The target is a DUF721 domain-containing protein from a Chloroflexota bacterium, and the sequence used may be just one domain of it. Its site is a mostly helical surface, rich in alanine and other aliphatic residues, with a few glutamines along it and charged side chains around the edges.

Target sequence: MGAGDRPSRSFAVEEAASALQRALLTCIGPGAAEQIALAQARLAWQEVTTEAGLARGPLHSRLTRISNGAARIEASDSMLAGELRLRADALAWAANRRMEDRPGASLRITSLTIVVGRGDRSGSL

The starting design was a three-helix minibinder of 87 residues: SVLKEFEKVKKELKKELKKLEKYIPKEYEKLDKEVDKIIEKALSEMSEEEKEKELKELIKVLKDHIEIVKELEEILKAKHEKEKELN

Predicted structure:
């Protein structure tokens, strides 16, 4: 049992990761679980779209809310929105996979509603 | 150095946590203290032989949580703005 080799992440670090997630859930309060779950879903969406090459330069999208599994996505332009619609099932699956490993990530995406945000506010850079 | 990067990332996490104070002031006080305790415990339990590697791993964990806190702040901010519209 004592091979001496350790996994890619040490026990002390794994405990810290778990404790930080618990601290967020506990300290924010019992009514905040939904907000934490949404934050986890938004992070998962950002990671998946970045890995898919759909978050570069002016291209970006944001998960703004989820209701009964229907995730609302705001895309930076209509071309990206079309691409997201074409890949919707694959992206939702990947985001759900990312959330399976995260404490407090209780939401699941069953469909996407993709809208185009107003990117004409570029002067606010 | 790895230690300098750790201090920088820890400072950034604390900075992002402080942004939550506006929306959850009572809870922020507890959260801030708990985060300090968790980090100190992890540092104290690190293997001296592998400290640099474990510290790099901890940095990654802290960076992940910085991103979670940023998203949480946006959600809380949006909720706060909706409550202002109600009243």
């Amino acid at each position: 049992m004592g091979a001496g080799d350790r996994p890619s992440r040490s026990f002390a670090v794994e405990e810290a990761a778990s404790a930080l997630q618990r601290a967020l859930l506990t300290c924010i309060g019992p009514g905040a679980a939904e907000q934490i779950a949404l934050a986890q879903a938004r992070l998962a969406w950002q990671e998946v779209t970045t890995e898919a090459g759909l978050a570069r330069g002016p291209l970006h999208s944001r998960l703004t809310r989820i209701s009964n599994g229907a995730a609302r996505i705001e895309a930076s332009d209509s071309m990206l929105a079309g691409e997201l619609r074409l890949r919707a099932d694959a992206l939702a699956w990947a985001a759900n996979r990312r959330m399976e490993d995260r404490p407090g990530a209780s939401l699941r995406i069953t469909s996407l509603t993709i809208v185009v945000g107003r990117g004409d506010r570029s002067g606010s850079l | 150095s790895v230690l300098k990067e750790f201090e920088k990332v820890k400072k950034e996490l604390k900075k992002e946590l402080k942004k939550l104070e506006k929306y959850i002031p009572k809870e922020y006080e507890k959260l801030d203290k708990e985060v300090d305790k968790i980090i100190e415990k992890a540092l104290s339990e690190m293997s001296e032989e592998e400290k640099e590697k474990e510290l790099k791993e901890l940095i990654k964990v802290l960076k992940d949580h910085i991103e979670i806190v940023k998203e949480l702040e946006e959600i809380l901010k949006a909720k706060h703005e909706k409550e202002k519209e109600l009243n």

All structures and outcomes were computed rather than measured, with changes in binding read from how a structure predictor scored each interface. Helices 2 and 3 of the binder faced the target. A script chose the mutations and applied them to the best design so far, which I call the template. Mutations always refer to the binder.

## Variant 1

Ile24Leu, Glu57Asp, Val61Tyr and Leu72Gln together gave a large predicted loss. In the starting design, binder Val61 lay against target Arg9 and Ala17, while Ile24 and Leu72 both touched target Ile28. The variant could not be placed reliably, so its contacts are unknown. A bulky ring at 61 or a polar amide at 72 may have spoiled the fit.

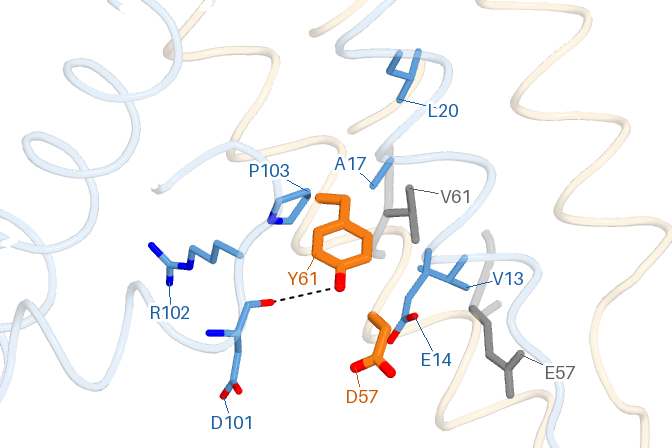
Val61Tyr and Glu57Asp near target Val13, Ala17 and Arg102, with old side chains in gray, new ones in orange and target residues in blue. The close-ups each come from a single predicted structure, whose polar contacts are dashed; the text follows the consensus of the predictions, so the two can differ.

## Variant 2

The calculation strongly disfavored Lys30Asp, Ile38Trp, His65Met and Leu72Thr. Binder Ile38 had rested on target Ala16, Ala19 and Leu20, and His65 had hydrogen bonded to target Gln21. No dependable complex emerged. Tryptophan may be too large for that close approach between helices, though the other three mutations also altered interface residues.

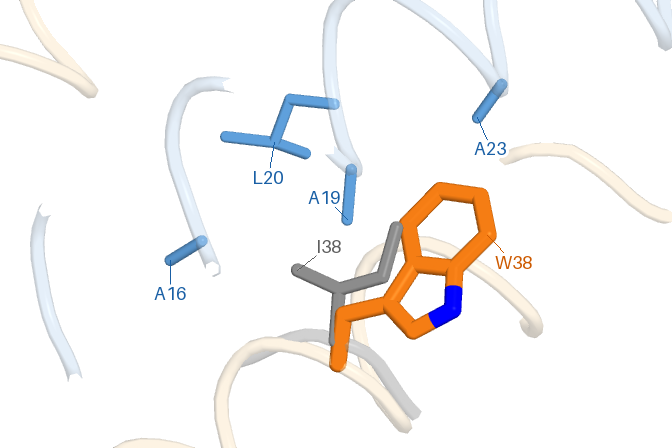
Ile38Trp beside target Ala16, Ala19 and Leu20, with the variant superimposed on the template's pose.

## Variant 3

Leu3Glu with Glu71Asp left predicted affinity about the same. Position 3 had no consistent partner on the target. The shorter acid at 71 still touched target Ala39 and Arg42 but lost its salt bridge to the arginine, suggesting that this ion pair added little here. The starting design remained the template.

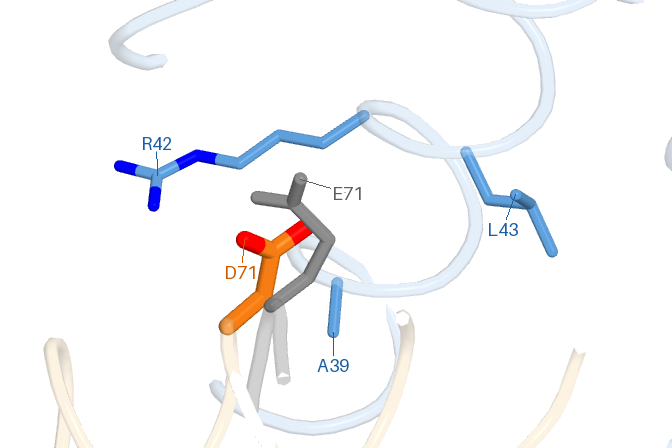
Glu71Asp with target Ala39, Arg42 and Leu43.

## Variant 4

Glu21Lys and His65Tyr were predicted to strengthen binding. Binder position 21 made no lasting contact, which points to 65 as the likelier cause. Histidine had hydrogen bonded to target Gln21, whereas tyrosine bonded to the backbone of target Leu20 and kept the packing against that residue. Its ring offers a broad nonpolar face with a hydroxyl at the tip. Elsewhere, binder Glu34 reached target Cys27 and Glu57 lost a bond to the backbone of target Ser10. This variant became the template.

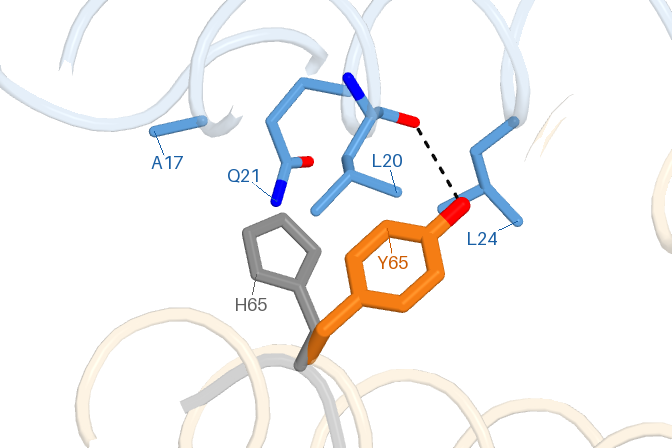
His65Tyr among target Ala17, Leu20, Gln21 and Leu24.

## Variant 5

Predicted affinity decreased with Lys53Gly and Glu54Asp. Binder Glu54 had only grazed the target, while Asp54 formed a salt bridge with target Arg9, so the contacts do not explain the loss. One possibility is that glycine, with its flexible backbone, destabilized helix 3.

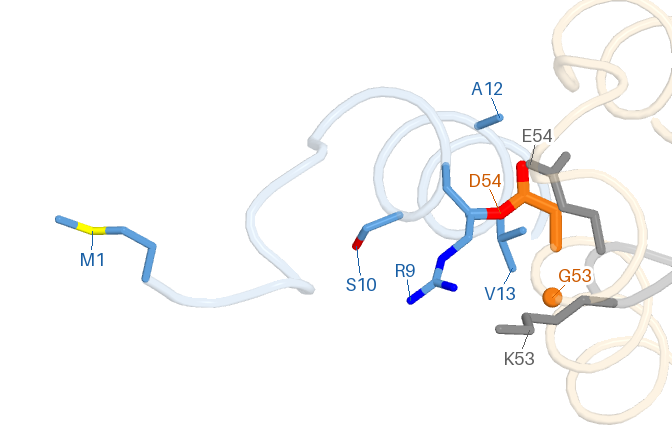
Glu54Asp and Lys53Gly near target Arg9, Ser10 and Val13.

## Variant 6

The pair Glu57Tyr and Tyr65Gln was inferior by the score. Tyr57 lay against target Val13 and Glu14 but lacked the glutamate's hydrogen bond to target Ser10. Gln65 still touched target Leu20 without bonding to its backbone. Either lost bond could have mattered, and a new salt bridge from binder Glu74 to target Arg42 apparently did not compensate.

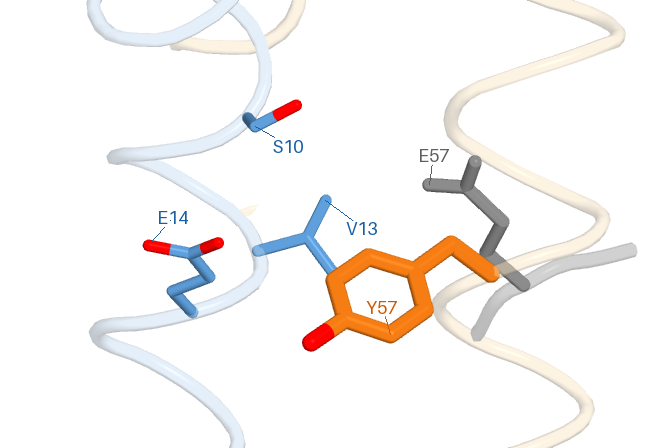
Glu57Tyr with target Ser10, Val13 and Glu14.

## Variant 7

Lys30Tyr, Leu31Ala and Leu72Tyr were predicted to weaken binding greatly. Binder Leu31 had covered target Ala23, Leu24, Cys27 and Ile28, and alanine only just reached the cysteine. Tyr30 moved from target Cys27 to Thr26, and Tyr72 exchanged target Gln35 for Ile28. Binder Ile24, Glu27 and Glu34 also lost contacts, as though helix 2 had loosened from this hydrophobic patch.

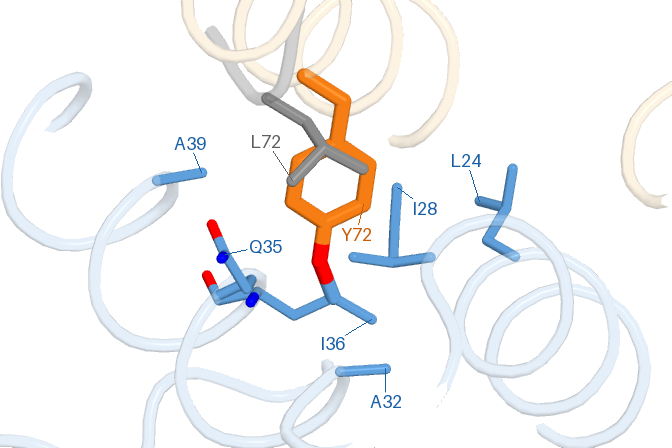
Leu72Tyr among target Leu24, Ile28, Gln35 and Ile36.

## Variant 8

A large predicted loss followed Val61Ser, Glu67Asp, Leu72Glu and Glu74Asp. Serine kept little of the valine's packing on target Ala17. Glu72 gained a hydrogen bond to target Gln35, and Asp74 an extra salt bridge with target Arg42. However, Glu72 also put a charge against target Leu24 and Ile28, where the cost of shedding water may have outweighed the new polar bonds.

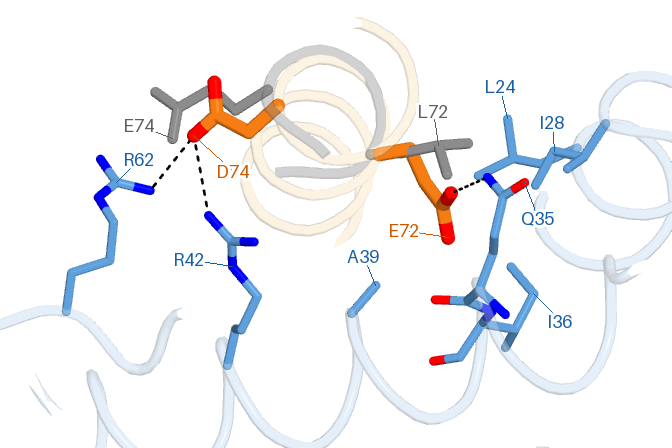
Leu72Glu and Glu74Asp with target Leu24, Ile28, Gln35, Arg42 and Arg62.

## Variant 9

Lys53Trp, Glu57His, Ile68His and Leu72Arg were disfavored by the calculation. Trp53 found target Arg9, but His57 lost the bond to target Ser10 and His68 left target Leu43. Arg72 turned from target Gln35 and Ile36 toward Leu24, Ile28 and the backbone of Gly29. Helix 3 seems to have traded its earlier contacts for a less suitable set.

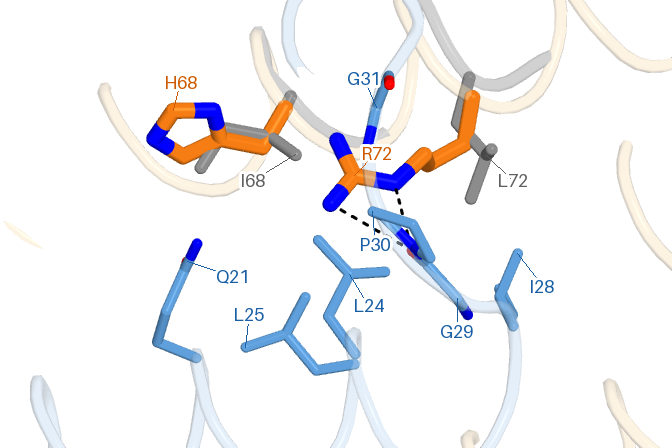
Leu72Arg and Ile68His near target Gln21, Leu24, Ile28 and Gly29, with the old binder superimposed on the new pose.

## Variant 10

Leu3Glu with Glu54Phe produced a predicted gain. Where the glutamate at 54 had merely brushed the surface, phenylalanine settled on target Ala12 and Val13, and binder Glu45 also reached that alanine. Leu3Glu again made no steady contact and had been part of a neutral pair earlier, so covering this small nonpolar patch is the more plausible explanation. Both mutations were carried forward.

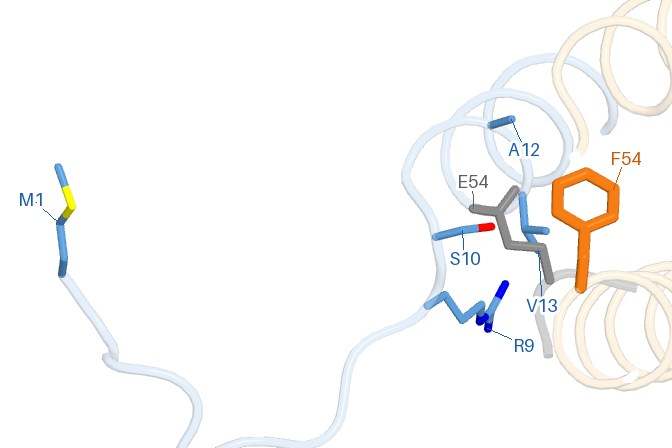
Glu54Phe beside target Arg9, Ala12 and Val13.

## Variant 11

With Tyr65Ile and Glu71Asp, predicted affinity decreased. Isoleucine preserved the packing on target Leu20 and Leu24 but could not hydrogen bond to the backbone. Asp71 kept the same partners as the glutamate. Given the neutral result of variant 3, this suggests that position 65 needed more than hydrophobic bulk.

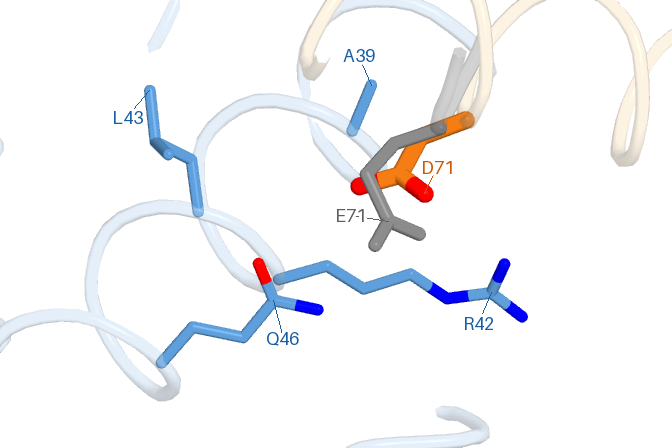
Glu71Asp near target Ala39, Arg42 and Gln46.

## Variant 12

Leu72Val and Lys79Arg were predicted to weaken binding. The shorter valine held on to target Ile36 but lost Gln35, and binder Leu31 slipped off target Ile28. Arg79 added a salt bridge to target Glu34 and packed against Gln35. Leucine's reach, or its greater preference for helices, probably counted for more than those additions.

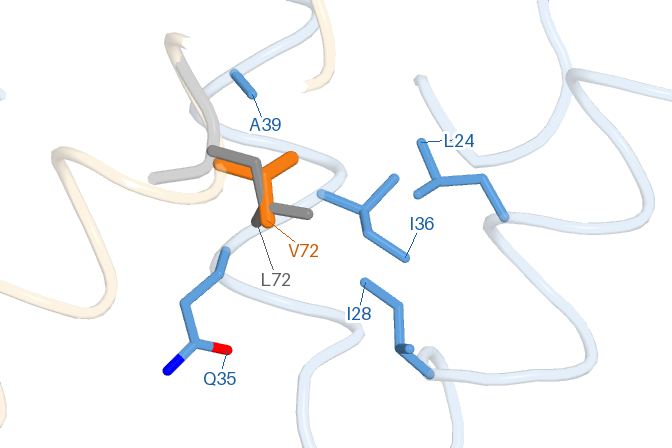
Leu72Val among target Ile28, Gln35 and Ile36.

## Variant 13

The combination of Tyr65His, Glu71Asp and Ile75Tyr was superior by the score. His65 recovered its hydrogen bond to target Gln21, and Asp71 formed a salt bridge with target Arg42. Tyr75 lay over target Gly31 and Gln35, giving up the isoleucine's contacts with target Leu38, Ala39 and Arg42. Glycine leaves an open surface that can suit a flat ring. Binder Lys60 also paired with target Glu47, although it came near target Arg9 and Arg102. No single mutation can take the credit, and all three entered the template.

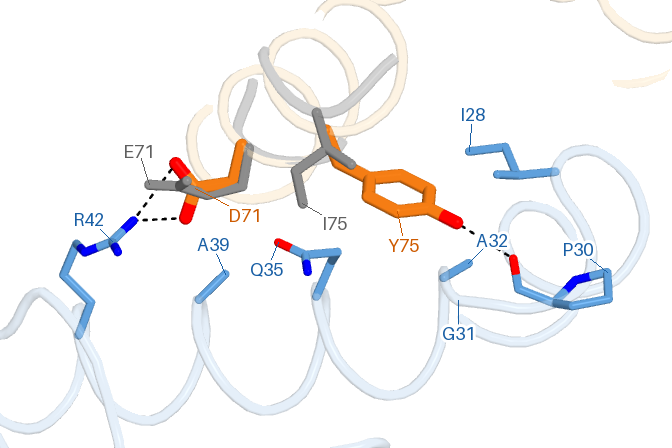
Ile75Tyr and Glu71Asp with target Gly31, Gln35, Ala39 and Arg42, the old binder overlaid on the new pose.

## Variant 14

Glu40Asp with His65Tyr gave a predicted loss. Binder position 40 stayed out of contact. Tyr65 again swapped the bond to target Gln21 for one to the Leu20 backbone, but this time binder Leu72 lost target Ala32 and Tyr75 lost target Gly31. The contrast with variant 4 suggests that the better ring at 65 depended on how the rest of helix 3 was seated.

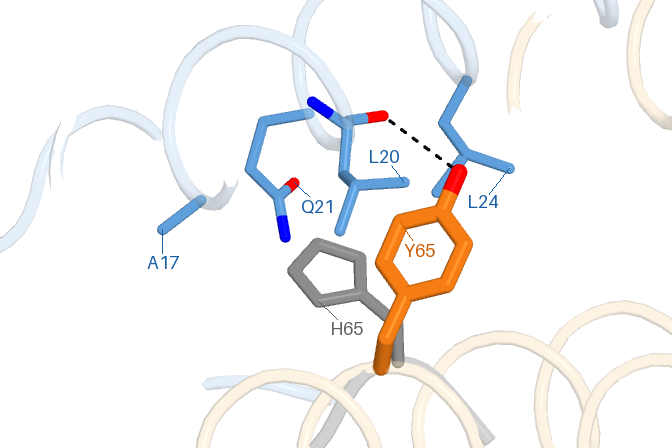
His65Tyr beside target Leu20, Gln21 and Leu24.

## Variant 15

Predicted affinity decreased sharply with Lys41Tyr, Lys53His, Ile68Phe and Leu76Val. Positions 41 and 53 had no steady partners. Ile68 had touched target Ala39, and phenylalanine added target Gln21, Leu24, Gln40 and Leu43. Meanwhile, Val76 scarcely reached target Ile28 and binder Lys60 lost its salt bridge. The ring may have acted as a wedge, gaining neighbors while disturbing the wider fit.

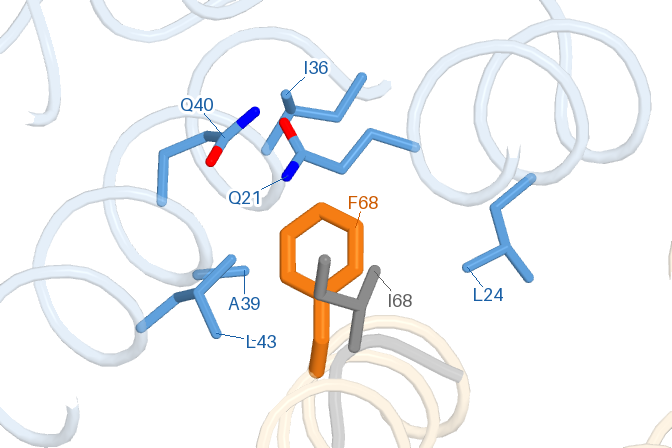
Ile68Phe among target Gln21, Leu24, Ala39, Gln40 and Leu43.

## Variant 16

Val35Phe, Leu72Val and Lys79Leu made a variant far inferior by the score. In the template, Val35 sat on target Leu20, and Leu72 nestled among target Leu24, Ile28, Ala32, Gln35 and Ile36. The new binding arrangement was too uncertain to read, but crowding at 35 and underfilling at 72 are both plausible.

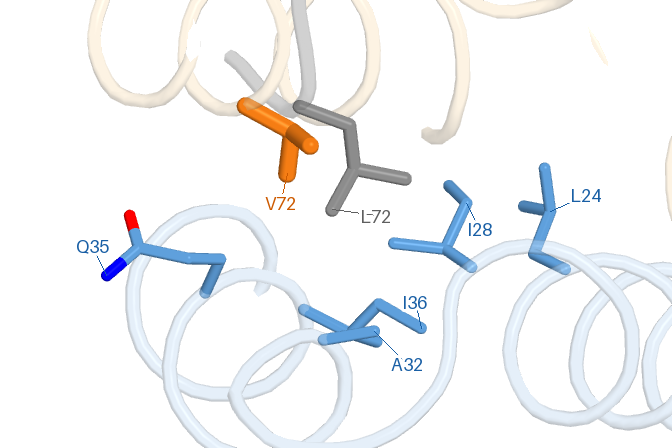
Leu72Val with target Leu24, Ile28, Ala32 and Ile36, the variant overlaid on the template's pose.

## Variant 17

Ile38Tyr, Ala42Lys, Asp64Pro and Tyr75Arg were heavily disfavored by the calculation. No trustworthy complex was predicted, leaving only general chemistry to go on. Proline at 64 would tend to disrupt helix 3 where it met target Leu43, and larger residues at 38 and 42 would need room against target Ala12, Ala16 and Ala19.

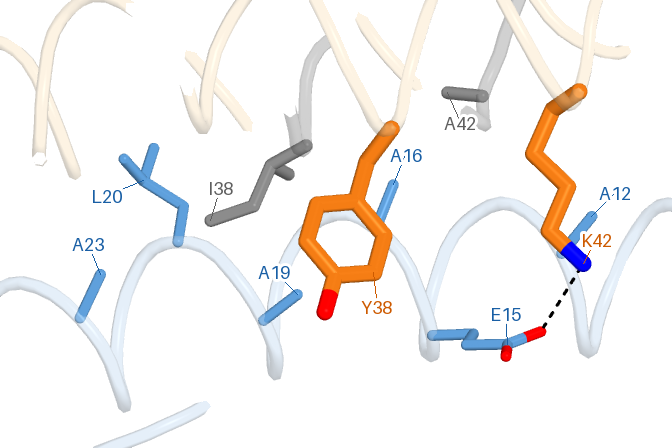
Ile38Tyr and Ala42Lys near target Ala12, Ala16, Ala19 and Leu20.

## Variant 18

Predicted affinity increased with Glu27Asn, Glu34Met, Phe54Glu and His65Tyr. Asn27 added a hydrogen bond to the backbone of target Cys27, and Met34 made fuller contact with target Ala23. Glu54 left the phenylalanine's nonpolar patch and bonded to target Ser10. Tyr65 now bonded to the backbone of target Ala17 and Gln21 while lying against Leu20 and Leu24, and binder Ile68 regained target Leu43.

The changes at 54 and 65 ran against variants 10 and 14. Their effects may have depended on context, or the helix 2 mutations may have offset them. All four were kept in the template.

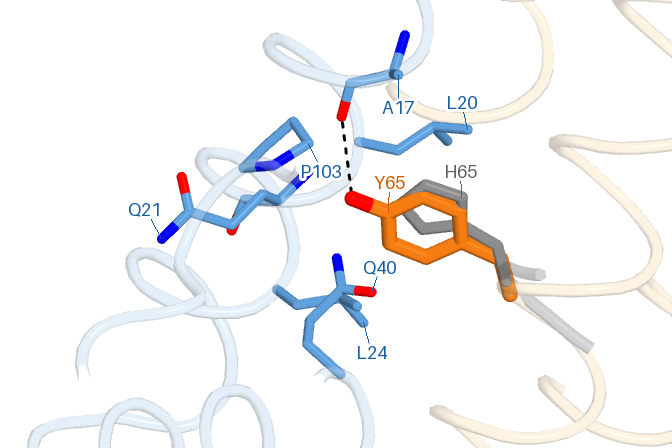
His65Tyr surrounded by target Ala17, Leu20, Gln21 and Leu24.

## Variant 19

Glu67Lys and Tyr75Gln made no appreciable difference to predicted binding. Position 67 touched target Leu43 with either charge. Gln75 lost target Gly31 but bonded to the backbone of target Gln35, which may have helped balance the loss of salt bridges from binder Lys60 and Asp64. Neither mutation was retained.

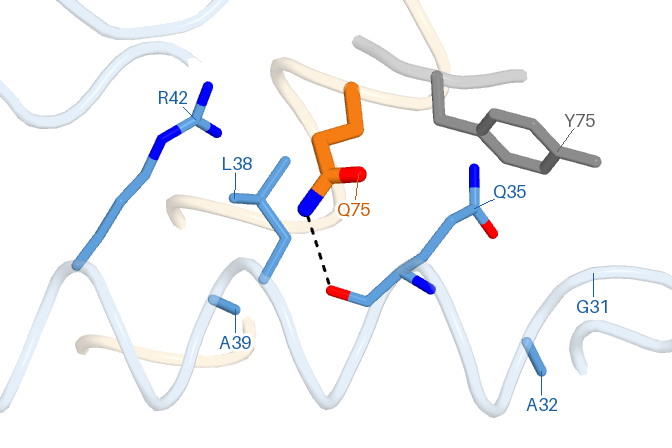
Tyr75Gln near target Gly31, Gln35 and Ala39.

## The resulting design

Variant 18 was the best overall, with a large predicted gain over the start. It carried Leu3Glu, Glu21Lys, Glu27Asn, Glu34Met, His65Tyr, Glu71Asp and Ile75Tyr, the first two probably as passengers.

Its sequence: SVEKEFEKVKKELKKELKKLKKYIPKNYEKLDKMVDKIIEKALSEMSEEEKEKELKELIKVLKDYIEIVKDLEEYLKAKHEKEKELN

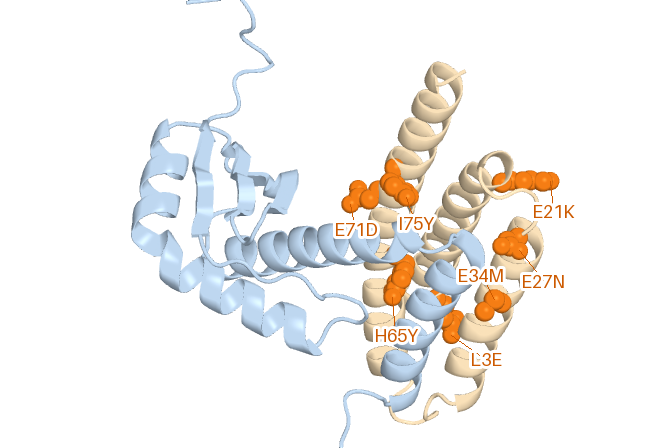
The whole final complex, with the target in pale blue, the binder in pale orange and side chains that differ from the start as orange spheres.

For this target, the predictions favored a closely fitted aliphatic core across two binder helices. On helix 2, Leu31, Val35 and Ile38 covered the target from Ala16 to Cys27. On helix 3, Val61 met target Ala17, Ile68 met target Ala39 and Leu43, and Leu72 and Leu76 gathered around target Ile28. Every variant that replaced Leu72 was disfavored, although none changed it alone.

At binder position 65, the calculation preferred a ring able to hydrogen bond, either tyrosine or histidine depending on context. The edges were more permissive, accepting phenylalanine or glutamate at 54, either charge at 67, either acid at 71 beside target Arg42, and tyrosine or glutamine at 75. Asn27 and Met34 were favored as part of a group.

The predictions argued against combinations that shrank the core leucines, put a charge at 72, placed large aromatics at 35, 38, 61 or 68, or introduced glycine or proline into helix 3. Added salt bridges did not rescue predicted binding when they came with such changes.